# Editing a nanobody against a MerR family regulator

The target is a MerR family transcriptional regulator from Hyphomicrobiales, possibly a single domain of it: MTQSQALLSPSEAARLLGVSSKALRLYEERGFIKPLRDAAGWRHYGPDQIARLRQVVAFRGLGLSLKQIAGVLNGASEGL

The starting binder is a 112-residue nanobody (VHH): EVQLVESGGGLVQAGGSLRLSCVASGITLRDKLLAWYRQPPGNERDWVATIYRDRTAYADSVKGRFTVSRDNAKNTLYLQMNSLEPEDTATYYCWDVDSNIWGQGTLVTVSS

Predicted structure:
Amino acid sequence: MTQSQALLSPSEAARLLGVSSKALRLYEERGFIKPLRDAAGWRHYGPDQIARLRQVVAFRGLGLSLKQIAGVLNGASEGL
Amino acid sequence: EVQLVESGGGLVQAGGSLRLSCVASGITLRDKLLAWYRQPPGNERDWVATIYRDRTAYADSVKGRFTVSRDNAKNTLYLQMNSLEPEDTATYYCWDVDSNIWGQGTLVTVSS
């Protein structure tokens, strides 16, 4: 978290990317997106979280199932 | 044996174009979930583009400049890269996500 104007609430992030709040909570529960938390425990989306959300939304737009998205994200993070 | 082999990398000046190829053997690329990733020198591997059936998606940094496509008859995945920038310098990998098979990579160097 390095830019002062890049923090969004979950509802703001969902609206920005055109996803429902239910879908966003599902992505968090599945571990696709790990929001930042402030001292009070409220969730925030910085540039890294927004970039990841854009990627997940793009994969959903391709017609990928949640299982396929998990596979893409897990396989890519394990390296070559 | 199943293999993915990338080719088409090389040295190109900024503003130039390259087309990368990823030829598969031992598997058929038709209907597979396929992706291009790149690893810039000294950095983590980044998503570039994904193709699934008749749909494609791109990272914001390459959208409008790169095009992923597949030729099922040639069993080949392509990445057309236009308007190349020095920041595109990386080793490019093709990946069959369904089989979890990666190619060996092809180096693209974009000079300013």
């Amino acid at each position: 978290m390095t830019q002062s104007q890049a923090l969004l609430s979950p509802s703001e992030a969902a609206r920005l990317l055109g996803v429902s709040s239910k879908a966003l909570r599902l992505y968090e529960e599945r571990g696709f997106i790990k929001p930042l938390r402030d001292a009070a425990g409220w969730r925030h989306y910085g540039p890294d979280q927004i970039a990841r959300l854009r990627q997940v939304v793009a994969f959903r737009g391709l017609g990928l199932s949640l299982k396929q998205i998990a596979g893409v994200l897990n396989g890519a993070s394990e390296g070559l | 044996e199943v293999q993915l082999v990338e080719s088409g990398g090389g040295l190109v000046q900024a503003g130039g174009s390259l087309r990368l190829s990823c030829v598969a053997s031992g598997i058929t690329l038709r209907d597979k979930l396929l992706a291009w990733y790149r690893q810039p020198p000294g950095n983590e591997r980044d998503w570039v583009a994904t193709i699934y059936r008749d749909r494609t998606a791109y990272a914001d940094s390459v959208k409008g400049r790169f095009t992923v496509s597949r030729d099922n008859a040639k069993n080949t995945l392509y990445l057309q890269m236009n308007s190349l920038e020095p920041e595109d310098t990386a080793t490019y990998y093709c990946w069959d996500v369904d089989s979890n098979i990666w190619g060996q990579g092809t180096l693209v160097t974009v000079s300013s």

The site is a largely nonpolar surface, with target F59, L62, Q68, V72, G75 and A76 in helices and G63 and L64 in a loop. The nanobody meets it with all three CDRs and framework residues such as Y37 and W47. Numbering is sequential along each chain, not an antibody scheme.

Every structure and binding effect here is computed, not measured. Edits are always on the binder, and each variant is built from the incumbent, the best design so far.

## 1. S99N

S99, in CDR3, has no lasting contact with the target. For this binder, S99N is predicted to hinder binding. The variant cannot be placed on the target with confidence, and the contacts offer no explanation. The starting design stays.

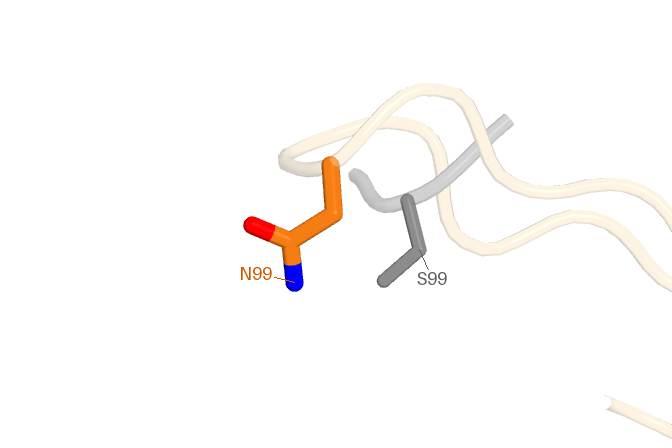
S99N, with no target residue near enough to draw; close-ups show the old side chain in gray, the new in orange and target residues in blue. The close-ups each come from a single predicted structure, whose polar contacts are dashed; a bond that most other predictions lack is treated as absent in the text.

## 2. Y52R

Y52, in CDR2, rests against target L64 and hydrogen-bonds to target Q68. Toward the target, the Y52R variant is predicted to be much the weaker binder. No reliable pose emerges. In this background, arginine may be unable to replace the tyrosine's combination of contacts.

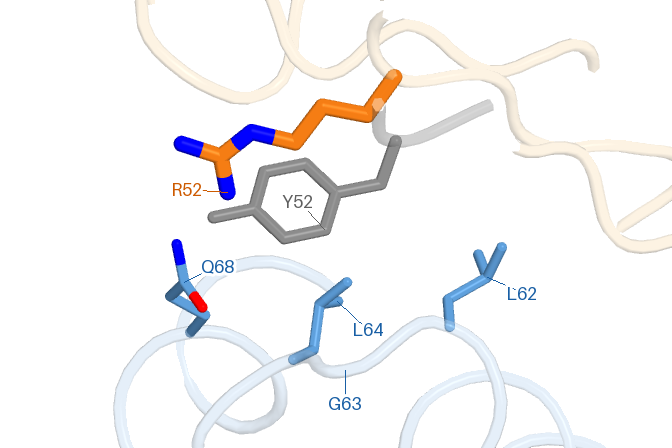
Y52R beside target L62, G63, L64 and Q68.

## 3. Y52F

This edit keeps the ring that meets target L64 and removes the hydroxyl available to target Q68. The predicted binding call for Y52F is a loss. Its pose is uncertain, but the missing hydrogen bond is a plausible cause.

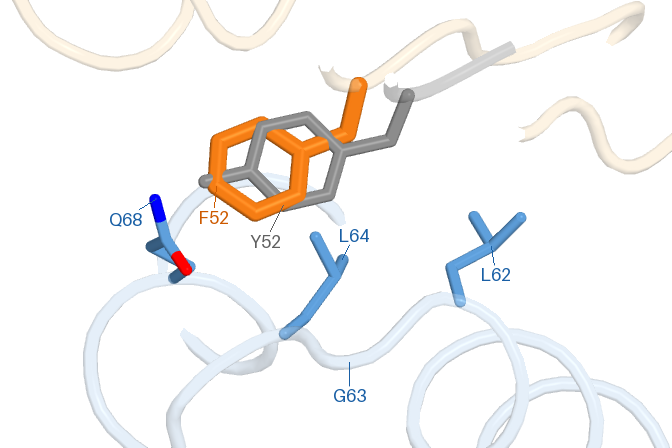
Y52F with target L62, G63, L64 and Q68.

## 4. R55S+A57S

In CDR2, R55 touches target L62, while A57 touches target A58 and L62. With R55S+A57S included, the binder is expected to underperform the incumbent badly. There is no dependable pose. Two small polar residues may cover the leucine poorly, though their effects cannot be separated.

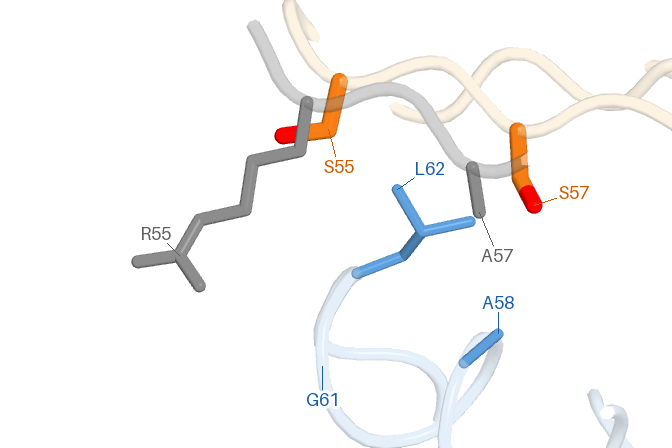
R55S+A57S near target A58, G61 and L62.

## 5. L33M+Y52W

L33, in CDR1, and Y52 both lie against target L64, and Y52 also bonds to target Q68. Under L33M+Y52W, the modelled interaction is strongly disfavoured. The binder's placement is unresolved. A longer chain and a bigger ring might crowd each other around that shared leucine.

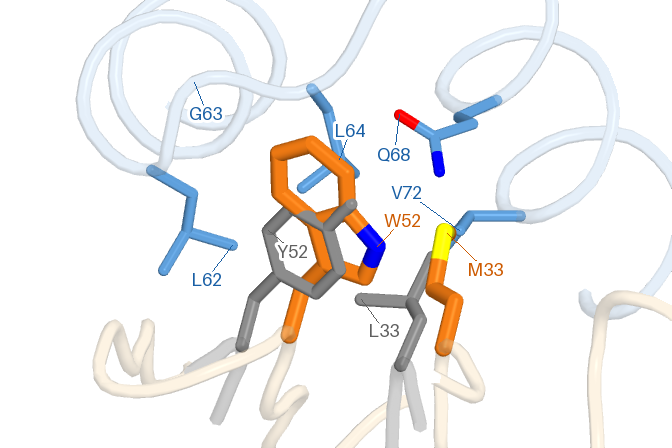
L33M+Y52W with target L62, G63, L64, Q68 and V72.

## 6. R55L

Here R55, which leans on target L62, changes alone. What R55L does to predicted binding is weaken it sharply. No trustworthy pose results. Leucine against leucine sounds reasonable, so arginine's reach or polar end probably supplies something that a greasy side chain cannot.

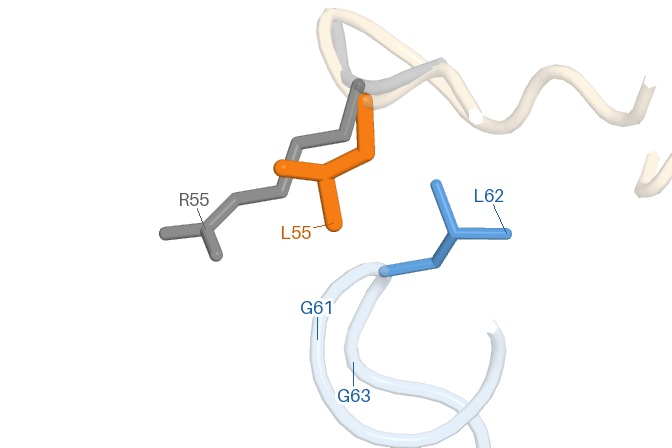
R55L, laid onto the earlier design's pose, near target G61, L62 and G63.

## 7. W95L

W95, in CDR3, covers target V72, G75 and A76. For this binder, W95L is predicted to help binding, and the variant becomes the incumbent.

L95 itself makes no persistent contact. Instead, binder Y37 gains a hydrogen bond to the backbone of target V72 and settles against G75. Binder L33 reaches target Q68, while binder R45 loses target L80. The likely reason is that the bulky indole holds the target helix away from the framework, and removing it permits a closer fit.

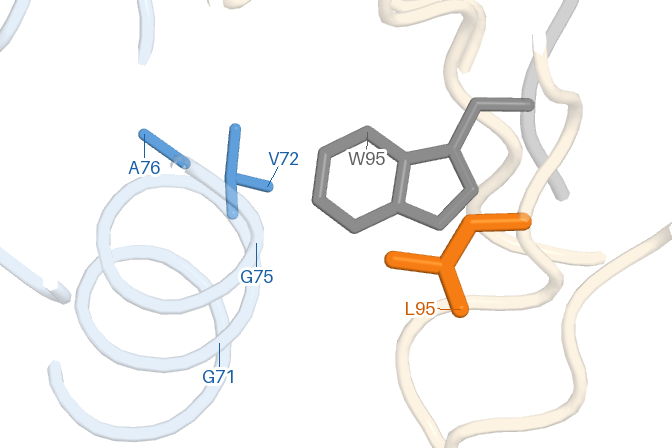
W95L facing target G71, V72, G75 and A76.

## 8. L33V+Y52K

In the new incumbent, L33 touches target L64, Q68 and V72, while Y52 lies against target G63 and L64. The L33V+Y52K variant is predicted to be the stronger binder and takes over, keeping W95L.

V33 holds target L64 and Q68 but gives up V72. K52 keeps the tyrosine's contacts and adds a hydrogen bond to the backbone of target G63, and binder V97 picks up target Q68. Lysine plausibly suits this loop, with a carbon chain for the leucine and an amine for a backbone carbonyl. Still, neither edit can be credited alone.

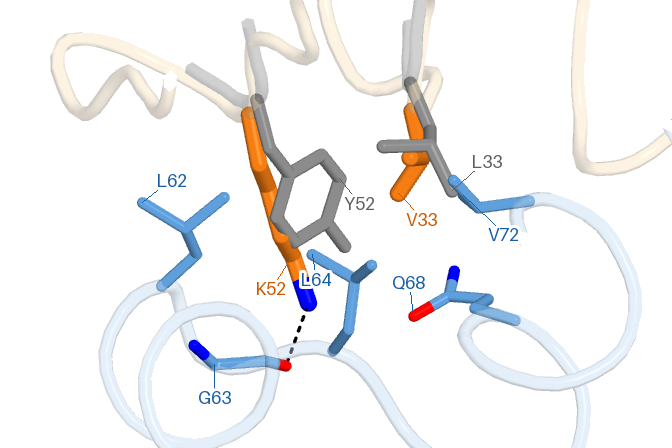
L33V+Y52K with target L62, G63, L64, Q68 and V72.

## 9. V33T+D98L

V33 contacts target L64 and Q68, and D98, in CDR3, now hydrogen-bonds to that glutamine. The predicted call for V33T+D98L is a heavy loss. The pose is uncertain. Threonine brings a hydroxyl toward the target leucine, and leucine cannot make the aspartate's bond, so either could be responsible.

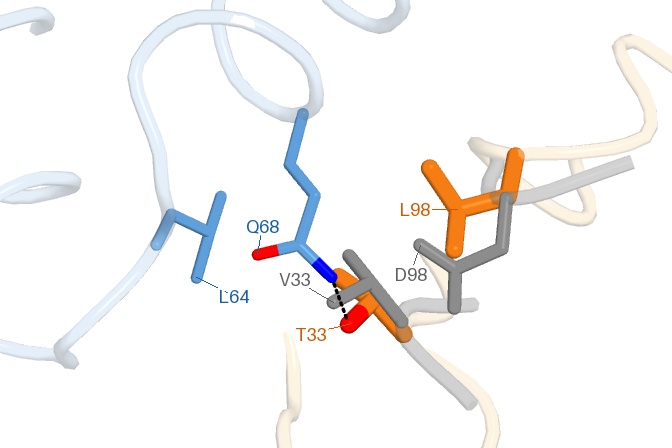
V33T+D98L beside target L64 and Q68.

## 10. V33A+D98E

This pair shortens V33, which meets target L64 and Q68, and lengthens D98, the hydrogen-bond partner of that glutamine. With V33A+D98E, the binder is expected to fall far behind the incumbent.

The pose shifts. A33 only grazes target L62 and L64, and E98 just brushes Q68. Binder Y37 trades target V72 and G75 for Q55 and F59. Loosening the hold around the glutamine may let the binder slide.

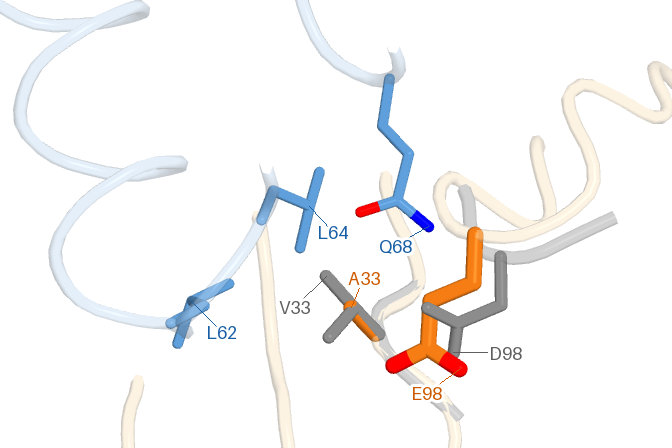
V33A+D98E, with the old binder laid onto the new pose, near target L62, L64 and Q68.

## 11. K52I

K52 bonds to the backbone of target G63 and lies along G63 and L64. Under K52I, the modelled interaction is heavily disfavoured.

I52 makes only glancing contact with target L62 and L64. Binder V33 loses target Q68 and binder V97 loses target G71, although binder R55 gains a bond to the backbone of target L62. Isoleucine is shorter and has no side-chain donor, which probably costs it the grip on the loop.

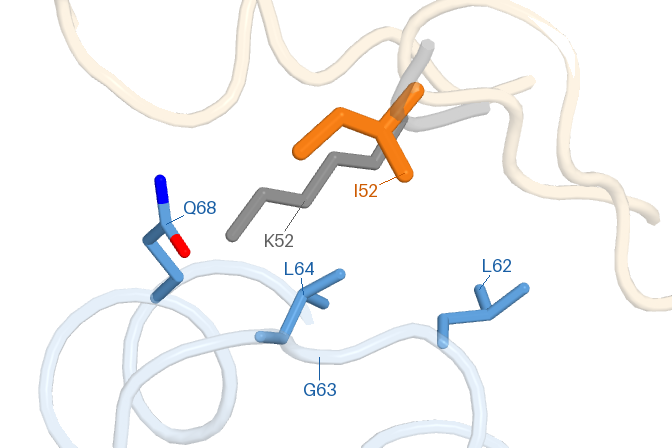
K52I with target L62, G63, L64 and Q68.

## 12. V33A

This time V33, against target L64 and Q68, is trimmed alone. What V33A does to predicted binding is weaken it greatly.

A33 scarcely reaches target L64, and binder Y37 and R45 both lose target G75. A salt bridge from binder D60 to target R54 and a contact from binder T50 to target F59 do not compensate. Valine's methyl groups seem to help seat the whole interface, and their removal could account for variant 10 without D98E.

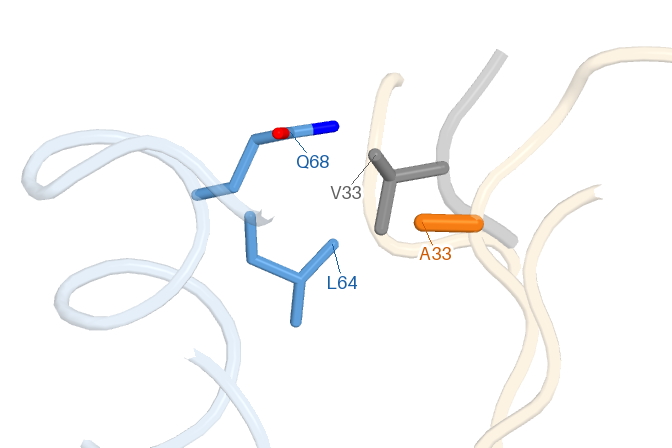
V33A beside target L64 and Q68.

## 13. R55P+L95W

R55 now bonds to the backbone of target G61 as well as touching L62, while L95 skims target G71. For this binder, R55P+L95W is predicted to hinder binding severely. No convincing pose is found. Proline cannot donate that bond and tryptophan restores the earlier bulk, so both are suspects.

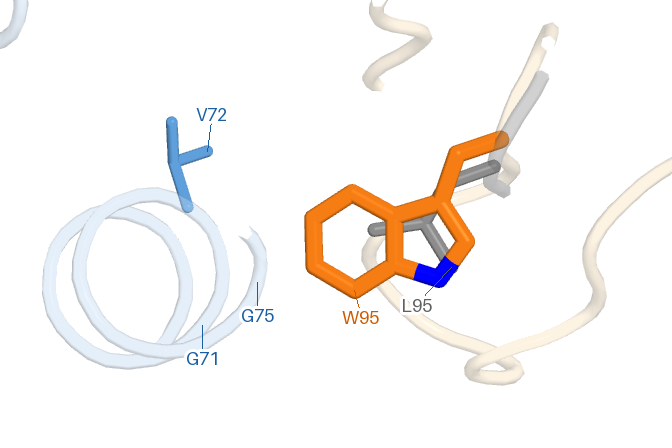
L95W facing target G71, V72 and G75.

## 14. K52M+A57I

K52 holds target G63 and L64, including the backbone bond, and A57 touches target L62. The K52M+A57I variant is predicted to be the weaker binder.

M52 contacts target L62, G63 and L64 without a hydrogen bond, and I57 spreads over target A58, F59 and L62. Target Q68 loses binder V33 but gains packing from binder D98. The extra nonpolar contact apparently fails to repay the lost bond, though I57 could carry its own cost.

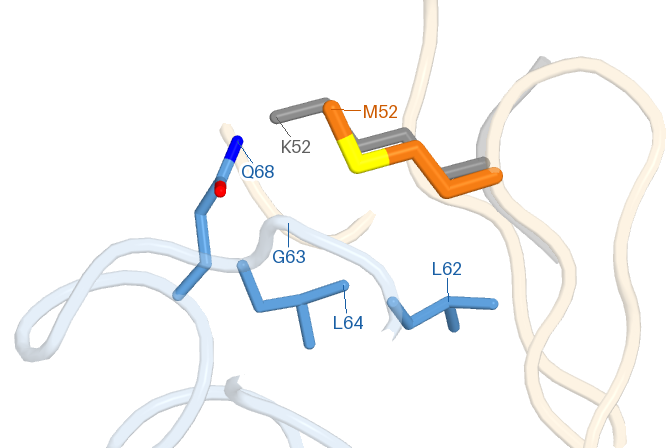
K52M with target L62, G63, L64 and Q68.

## 15. A57R+L95I

A57 sits against target L62, and L95 lightly touches target G71. The predicted call for A57R+L95I is a large loss.

R57 reaches target A58 and L62, while I95 has no stable contact. Binder V97 loses target Q68, and binder Y37 and R45 gain packing with target V72 and G79, respectively. These changes hardly explain so large a drop, though a charge beside the nonpolar patch may contribute.

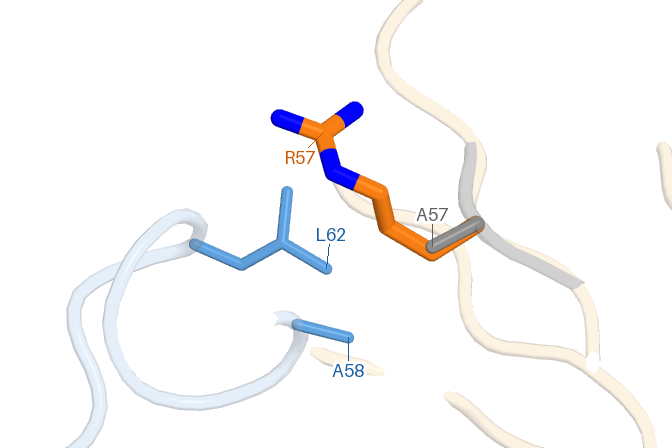
A57R, with the old binder laid onto the new pose, near target A58 and L62.

## 16. L95Y+D98V

L95 is at the edge of target G71, and D98 bonds to target Q68. As long as L95Y+D98V is included, the binder is expected to trail the incumbent by a wide margin. Its placement is unreliable. A ring at 95 may obstruct the helix again, and valine cannot keep the glutamine bond.

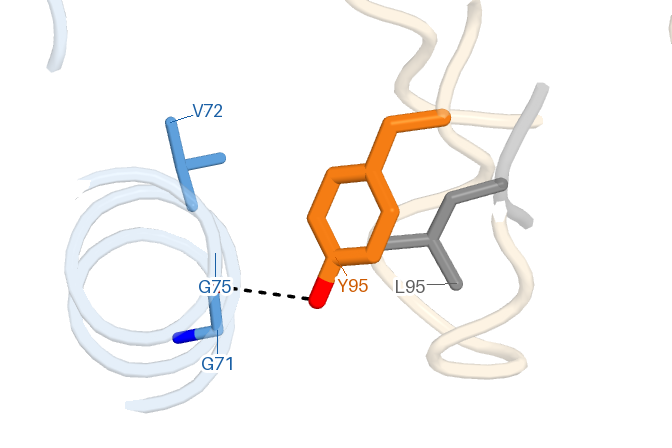
L95Y facing target G71, V72 and G75.

## 17. K52R+L95T

K52 bonds to the backbone of target G63 and touches L64, while L95 grazes target G71. Under K52R+L95T, the modelled interaction is essentially unaffected, and the incumbent stays.

R52 keeps target G63 and L64 and moves its hydrogen bond to the backbone of L62. T95 has no regular contact, and target Q68 swaps packing with binder V33 for D98. Arginine seems able to do lysine's job here. Its poor showing in variant 2, with L33 and W95 present, suggests that the background matters.

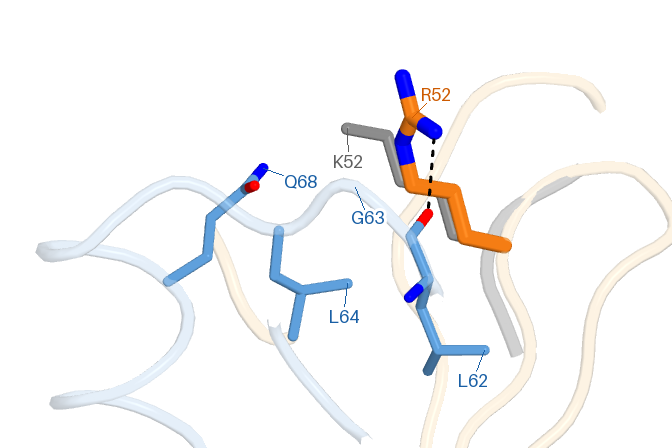
K52R with target L62, G63, L64 and Q68.

## What this target wants

The best design is variant 8, carrying L33V+Y52K+W95L: EVQLVESGGGLVQAGGSLRLSCVASGITLRDKVLAWYRQPPGNERDWVATIKRDRTAYADSVKGRFTVSRDNAKNTLYLQMNSLEPEDTATYYCLDVDSNIWGQGTLVTVSS

It is predicted to bind far better than the start, with moderate confidence in the modelled interface.

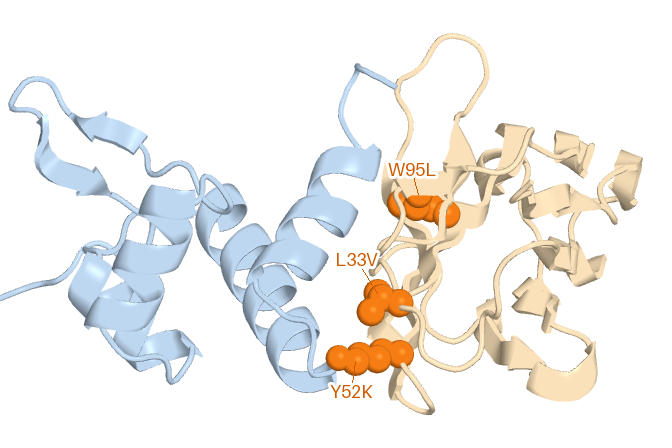
The final complex, with the target pale blue, the binder pale orange and the side chains that differ from the start as orange spheres.

Around the target loop, the predictions favor long side chains that both pack and donate hydrogen bonds: lysine at binder 52 (or arginine, alongside T95) for the backbone at target L62 and G63, and arginine at binder 55 for target G61. They also favor valine at binder 33, against target L64 and Q68. Alanine at 57, touching target L62, and aspartate at 98, bonded to target Q68, look worth keeping, although neither is ever edited alone.

Along the target helix from G71 to A76, they favor a modest side chain at binder 95, apparently leaving room for Y37, R45, V97 and W102. Binder W47 covers target Q55, F59 and V72, and T50 adds to the hold on target L62. Binder E44 sits near the like charge of target E78, but no edit tests whether that matters.

The predictions argue against aromatic bulk at 95, alanine at 33, and nonpolar replacements at 52 or 55. Extra hydrophobic contact appears to be a poor trade for a hydrogen bond to this target's backbone.